# Mutating a helical minibinder against a bacterial MIP18 family-like protein

Our starting design was an 89-residue minibinder that laid its third helix across a bacterial MIP18 family-like domain-containing protein, with its first helix touching the target's C-terminal end.

The target sequence: MAIPQNQVFEKLKQCIDPELGINIVDLGLVYSINIENSHVHILMTLTTPGCPLDSYFVKDITAKLKTIKEVKDVSVEMTFEPPWAPSKMSDESKDLLGFIN

The starting design: PDYVDRMEAQMDRAERIVRRLDPEDAAFFLRRLRHLRRLFREAKRARSSDPRAYRLIEARLVRAALVFNVRLRRVLKRRRRRRGRHHHQ

Structure prediction before any mutation:
């Protein structure tokens, strides 16, 4: 049975940046999701290079995606090409760029 | 919309809010605001001379601003709750 893409997406929305309280999908950190057989590969970025959260996100994503029945293996690749930009945030999350609404 | 163009007014407004907080909180946020203003000046210098550097400085500035805003909102929420009841010691 194939890995459900929507379940992967929903698990990624449970992965929270602990300083911001915003999930990595809404932050625009997830660049691609590649599913092949029982393997899920996540290509993602960080808001700034050298951010210490890289190992935290790798562990959190891996643990959450492995709760999906059909998932046997997870890999997470960090990239900064292109660098993250605030335009990648969801519209709802962009409200946090201003503190007066 | 260019967030950097609007940030100076936002930082000025934030400073007015921060200066009304209890002294310890105000000192904390004023230190962070100085950092934001430094990053903002770096971004302005890079925008015309080095577009790749500008994008990286912009990202750093935006994250610092997001952290500032999240923390300030928490403090302001606590103050609204205290105005509705007596302080404990």
């Amino acid at each position: 049975m194939a890995i459900p893409q929507n379940q992967v997406f929903e698990k990624l929305k449970q992965c929270i940046d602990p300083e911001l309280g915003i999930n990595i999908v809404d932050l625009g950190l997830v660049y691609s999701i590649n599913i092949e057989n029982s393997h899920v590969h996540i290509l993602m970025t960080l808001t700034t290079p050298g951010c210490p959260l890289d190992s935290y996100f790798v562990k959190d994503i891996t643990a959450k995606l492995k709760t999906i029945k059909e998932v046997k293996d997870v890999s997470v690749e960090m990239t900064f090409e292109p660098p993250w930009a605030p335009s990648k945030m969801s519209d709802e999350s962009k409200d946090l760029l201003g503190f007066i609404n | 919309p260019d967030y950097v163009d609007r940030m100076e007014a936002q930082m000025d407004r934030a400073e007015r809010i921060v200066r009304r907080l209890d002294p310890e909180d105000a000192a904390f946020f004023l230190r962070r605001l100085r950092h934001l203003r430094r990053l903002f000046r770096e971004a302005k210098r890079a925008r015309s001379s080095d577009p790749r550097a500008y994008r990286l400085i912009e990202a750093r500035l935006v994250r610092a601003a997001l952290v500032f805003n999240v923390r300030l909102r928490r403090v302001l929420k606590r103050r609204r709750r205290r105005r509705g009841r007596h302080h404990h010691q």

On helix 3, the binder's R63 formed salt bridges with the target's D17 and E19 and a hydrogen bond to T47. One turn along, binder L66 sat against a hydrophobic patch of target L20, M89, L96 and L97, while binder N69 hydrogen-bonded to the backbone of L96 and L97. From helix 1, Y3 rested on the target's P86 and L97.

Every structure here was predicted, and every effect on binding was judged from the modelled interface, with nothing measured. We will compare each trial with the working design, meaning the best one up to that point.

## Trial 1: L66S and V70E

L66S with V70E was computed to be strongly unfavorable, leaving no reliable pose. Serine is too small and polar to cover the target patch as L66 had. V70 had only grazed the target's L20, and glutamate there would bring negative charge near the target's E19. Either mutation could have been responsible.

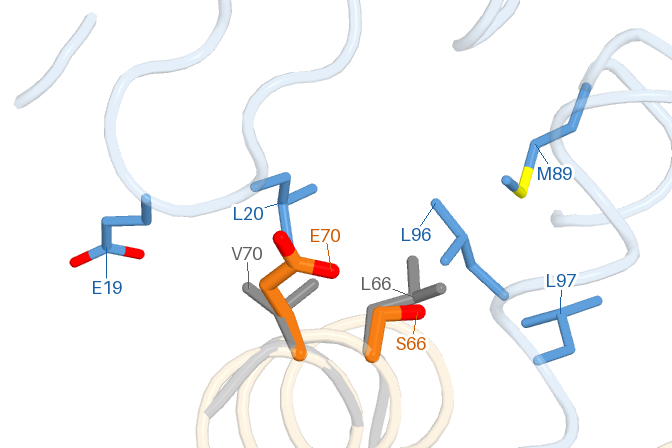
V70E and L66S are overlaid on the earlier pose near target E19, L20, M89, L96 and L97, with old side chains gray, new ones orange and target residues blue. Throughout, dashed lines are the polar contacts of just the one model drawn; some don't hold up in repeat predictions, and the text doesn't count them.

## Trial 2: A59G and R63N

The pairing of A59G and R63N was computed to be unfavorable, and the binder could not be placed with confidence. Asparagine lacks the charge and reach that R63 had used at the target's D17 and E19. A59 had only brushed target T47, T48 and W84, but glycine may also have loosened helix 3.

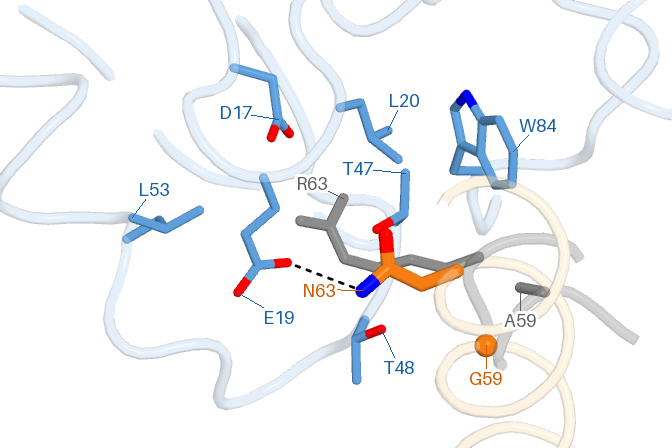
R63N and A59G are shown with target D17, E19, T47, T48 and W84.

## Trial 3: Q10F

On helix 1, Q10F was computed to be favorable. Glutamine had skimmed the target's L97, G98 and F99, whereas phenylalanine packed against F99, as the binder's M7 now did too. An aromatic ring plausibly suited this hydrophobic stretch, even though binder V62 lost target W84 and binder R73 lost its hydrogen bond to D95. Q10F entered the working design.

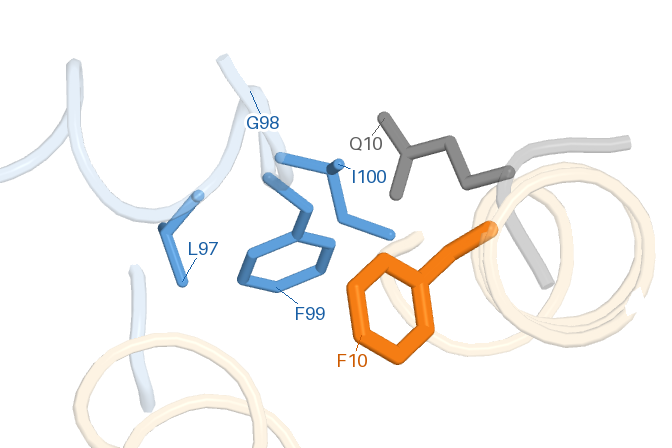
Q10F is shown beside target L97, G98, F99 and I100.

## Trial 4: F10Y and V62I

Together, F10Y and V62I were computed to be neutral. The ring at position 10 traded the target's F99 for I100, and isoleucine on helix 3 leaned on target P86 as valine had. Both mutations kept much of the old chemistry, which may explain the tie. Neither was retained.

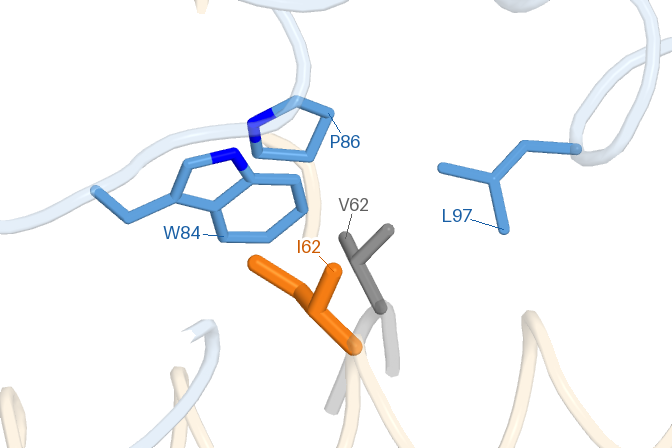
V62I is shown with target W84, P86 and L97.

## Trial 5: M7F and E58G

Combining M7F with E58G was computed to be unfavorable. Phenylalanine on helix 1 merely took over methionine's contact with the target's F99, while glycine on helix 3 gave up E58's packing on target P86. The binder's Y3, A59 and L66 also lost P86, W84 and M89, respectively, suggesting a looser fit across that region.

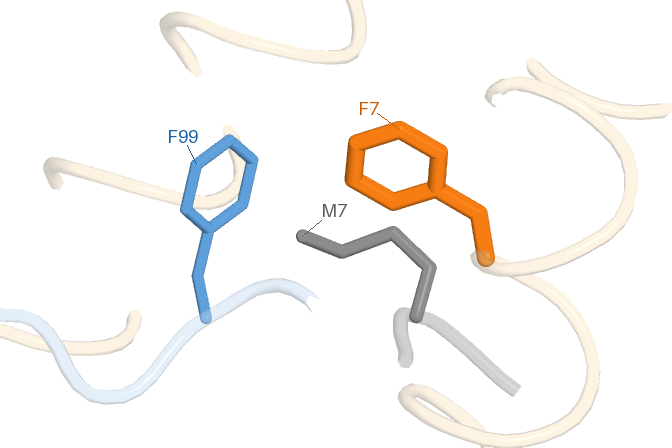
M7F is shown next to target F99.

## Trial 6: F10P and A14R

F10P and A14R, both on helix 1, were computed to be unfavorable as a pair. Proline lost the ring's contact with the target's F99 and, lacking a backbone amide hydrogen, may have disturbed the helix. Arginine replaced an alanine that by now had no steady contact, but it only just reached target G98.

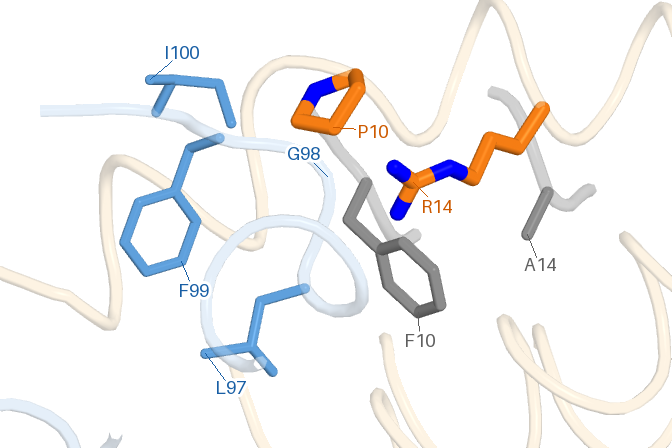
F10P and A14R are shown alongside target L97 through I100.

## Trial 7: F10Q and L56F

Neutral was the computed verdict on F10Q with L56F. Restoring glutamine cost the packing on the target's F99. On helix 3, however, phenylalanine kept leucine's contacts with target P49 and P83 and added F80. A gain there may have offset the loss on helix 1, though L56F was never tried alone. The working design kept F10 and L56.

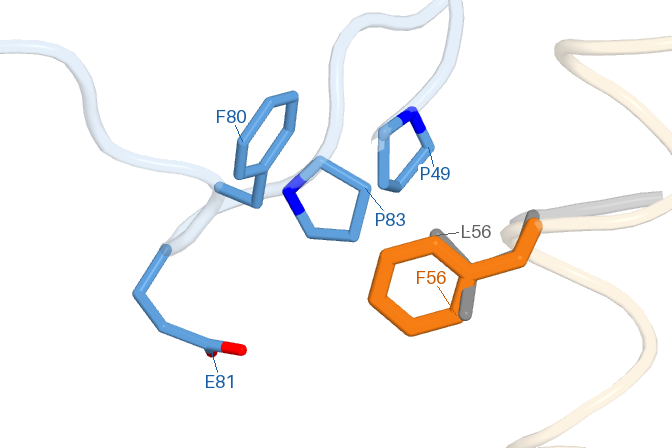
L56F is shown among target P49, F80, E81 and P83.

## Trial 8: I17M and E58D

I17M plus E58D was computed to be unfavorable. Neither isoleucine nor methionine at position 17, on helix 1, steadily touched the target. Aspartate kept E58's charge but lost target P86, perhaps for being a carbon shorter. Farther along helix 3, A59, R60 and R63 stopped packing on the target's W84, T48 and T47, respectively.

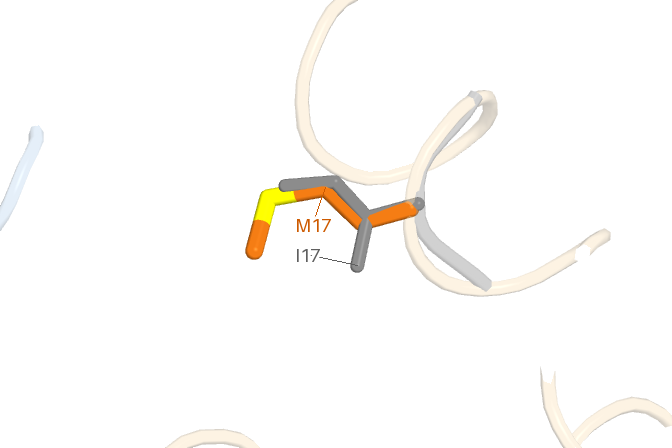
I17M is shown with the old binder overlaid on the new pose and no target residue close enough to draw.

## Trial 9: M7W and R73Y

With M7W and R73Y, the computed effect was strongly unfavorable, and no dependable pose emerged. M7 had packed on the target's F99, while R73, on helix 3, had only grazed L96. Bulky rings may have crowded the target's C-terminal end, but the old contacts do not settle the cause.

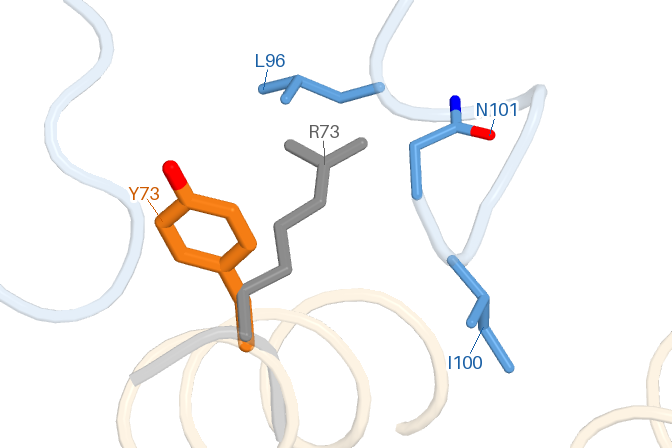
R73Y is overlaid on the earlier pose near target L96, I100 and N101.

## Trial 10: E58Y and V67P

The helix 3 mutations E58Y and V67P were computed to be highly unfavorable, with the binder's placement left uncertain. E58 had rested on the target's P86, and V67 on L20. Proline could have bent the helix right beside the binder's L66, although the tyrosine may share the blame.

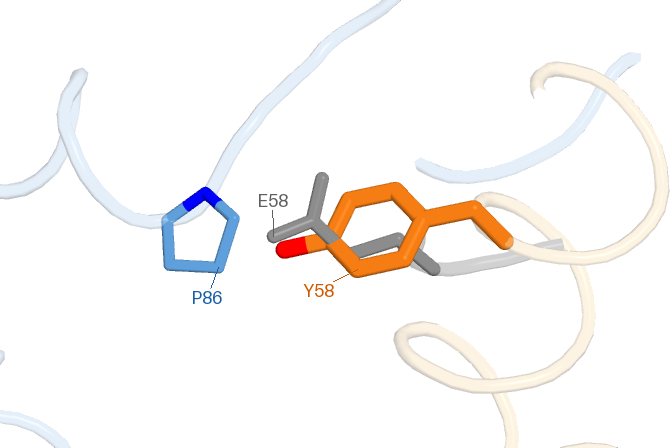
E58Y is shown beside target P86.

## Trial 11: R60T and R63K

Making R60T and R63K together was computed to be strongly unfavorable and gave no trustworthy pose. R60 had lain against the target's T48, and threonine is shorter and less suited to a helix. Lysine preserved R63's charge but lacked the guanidinium group with which arginine can bond to several partners, here target D17, E19 and T47.

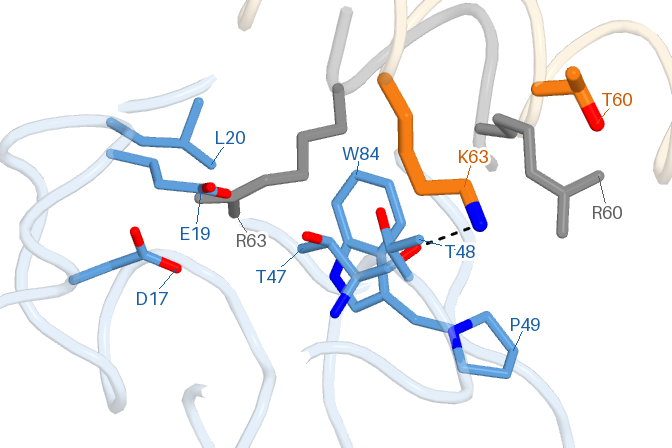
R63K and R60T are shown with target D17, E19, T47, T48 and P49.

## Trial 12: V62A and V70R

V62A with V70R was computed to be favorable. Valine at 70 had packed only on the target's L20, while arginine lay along E19 and L20 and hydrogen-bonded to the backbone of P18 and E19. A long, positive hydrogen-bond donor plausibly suits that acidic loop. Alanine at 62 kept target P86 and added W84, perhaps by letting helix 3 settle closer. The credit could not be divided, and both joined the working design.

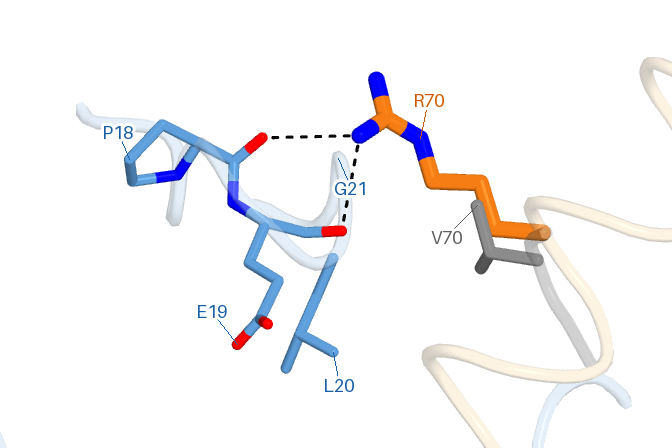
V70R is shown against target P18, E19, L20 and G21.

## Trial 13: E24R

The charge reversal E24R was computed to make no real difference. This position lay on helix 2, where neither side chain made steady contact with the target, so the charge probably had little to act on. The working design kept E24.

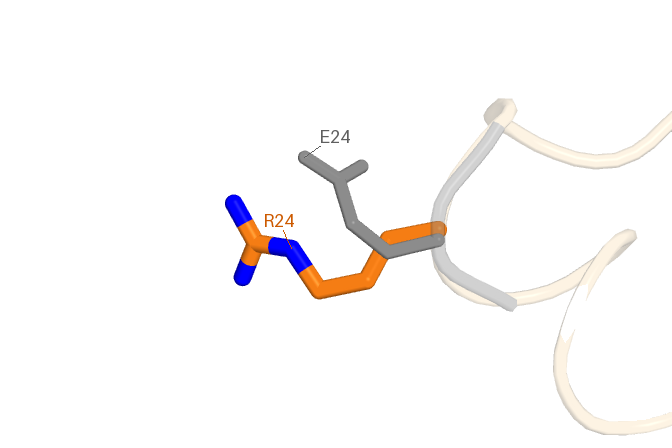
E24R is shown with no target residue near enough to draw.

## Trial 14: R63G and V67A

For R63G with V67A, the computed outcome was very unfavorable, without a credible pose. Glycine left nothing to make R63's bonds with the target's D17, E19 and T47 or to pack on L20. V67 had by then only brushed target E19 and L20, so the arginine seems the likelier loss.

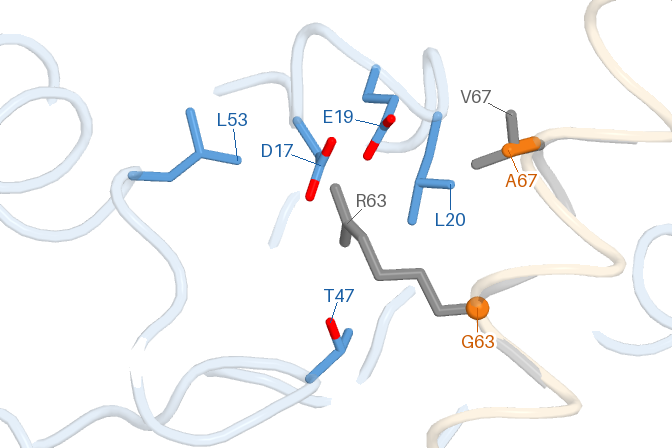
R63G and V67A are overlaid on the earlier pose near target D17, E19, L20 and T47.

## Trial 15: L66P

L66P alone was computed to be strongly unfavorable, and the binder no longer found a convincing position. Leucine had nestled among the target's L20, I22, M89, L96 and L97. Proline would both underfill that patch and strain helix 3. Together with trial 1, this suggests a need for a sizeable hydrophobic side chain here.

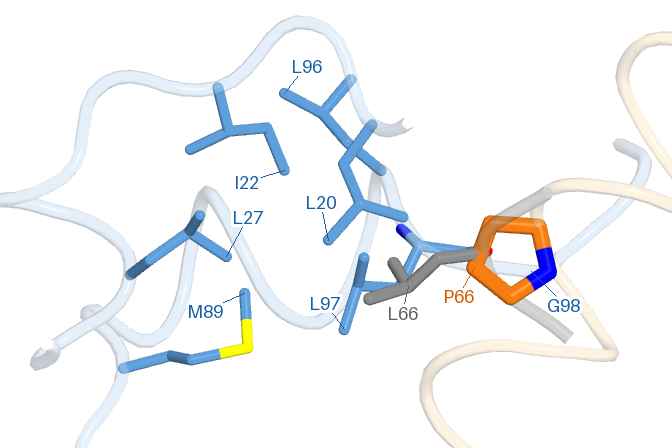
L66P is shown amid target L20, I22, M89, L96 and L97.

## Trial 16: F68H and R70A

F68H and R70A, on helix 3, were computed to leave binding about level. Alanine gave up R70's hydrogen bonds to the target's P18 and E19. Histidine reached target F99, which F68 had no longer been touching steadily, and so did the binder's M7, M11 and A14. That packing may have compensated, so R70 appeared dispensable in this combination. The working design was unchanged.

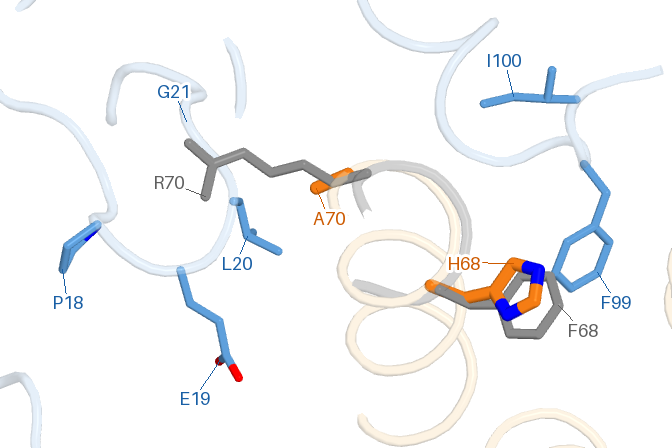
R70A and F68H are shown with target P18, E19, L20, F99 and I100.

## Trial 17: R63K

Even by itself, R63K was computed to be strongly unfavorable. Lysine kept the salt bridge to the target's E19, but lost D17 and L20 and moved its hydrogen bond from T47 to T48. New contacts from binder N69 and R73 to target I100 and N101 did not make up for it. The site appeared to need arginine's shape and hydrogen bonding as well as its charge.

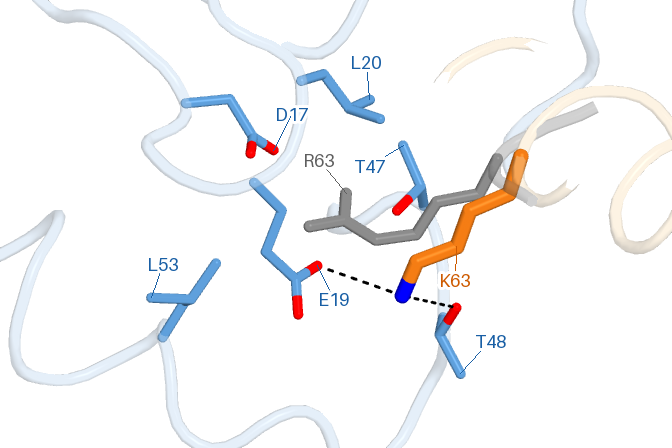
R63K is shown with target D17, E19, L20, T47 and T48.

## Trial 18: M7A and I17A

Trimming helix 1 with M7A and I17A was computed to be favorable. M7 had only skimmed the target's L97, and I17 its I100, and neither alanine made steady contact. These contacts do not explain the gain, though alanine does suit helices and less bulk may have eased the fit. Both mutations entered the working design.

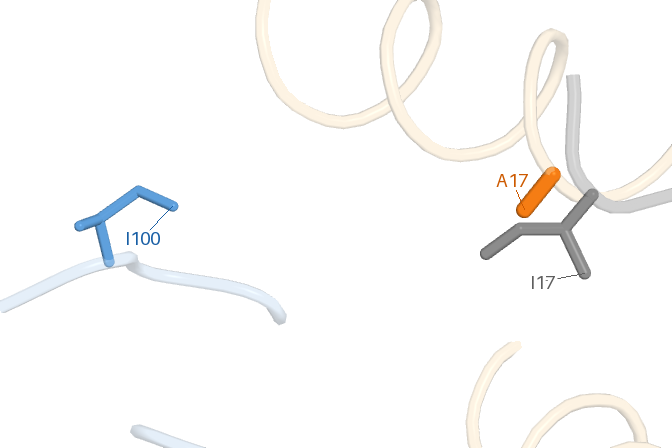
I17A is shown near target I100.

## Trial 19: Y3F

Removing a hydroxyl with Y3F was computed to be unfavorable. Tyrosine, on helix 1, had packed on the target's P86 and L97 and hydrogen-bonded to the L97 backbone. Phenylalanine kept P86 and touched I100 but lost L97, suggesting that the hydroxyl had helped anchor the ring. Y3 stayed.

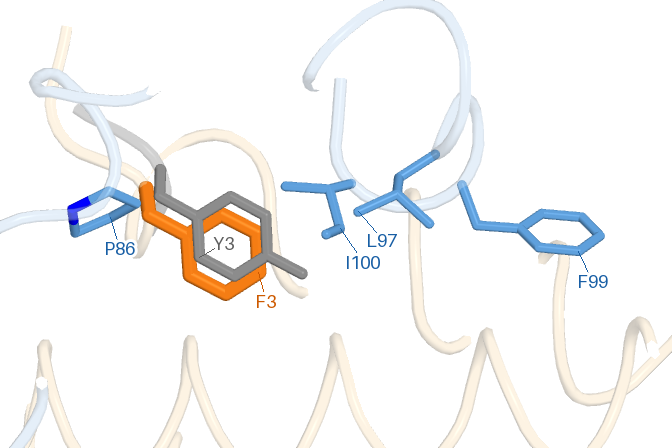
Y3F is shown with target P86, L97, F99 and I100.

## The final design and the target's preferences

The best design came from trial 18 and carried M7A, Q10F, I17A, V62A and V70R. It was computed to be far more favorable than the start, with a confidently predicted interface.

The final sequence: PDYVDRAEAFMDRAERAVRRLDPEDAAFFLRRLRHLRRLFREAKRARSSDPRAYRLIEARLARAALVFNRRLRRVLKRRRRRRGRHHHQ

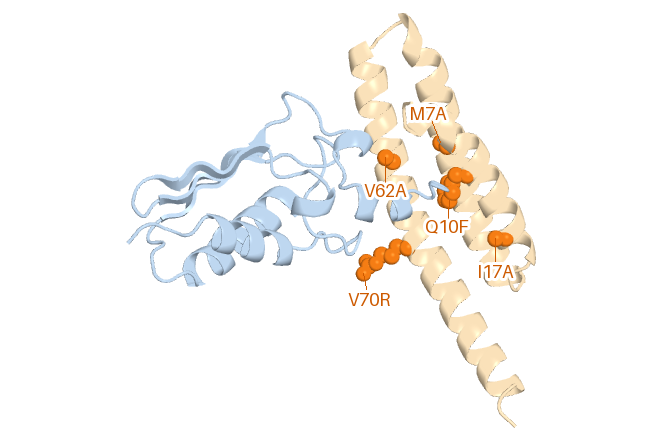
The whole final complex is shown with the target pale blue, the binder pale orange and side chains that differ from the start as orange spheres.

So what did this target want? Above all, the predictions favored two anchors on the binder's helix 3: arginine at 63, bridging target D17 and E19 and bonding to T47, and leucine at 66, covering target L20, M89, L96 and L97. The binder's N69, never mutated, held the backbone of L96 and L97.

Around those anchors, the predictions favored tyrosine at 3 for its hydrogen bond to target L97, and an aromatic ring at 10 beside target G98 and F99. Alanine at 62, against target W84 and P86, was favored together with arginine at 70, along the acidic loop. Alanines at 7 and 17 were likewise favored as a pair.

The predictions argued against replacing the binder's R63, even with lysine, and against proline or glycine in the contacting helices. With less certainty, since these mutations came in pairs, they also discouraged bulky rings at 7, a small polar residue at 66, and giving up the glutamate at 58 that packed on the target's P86.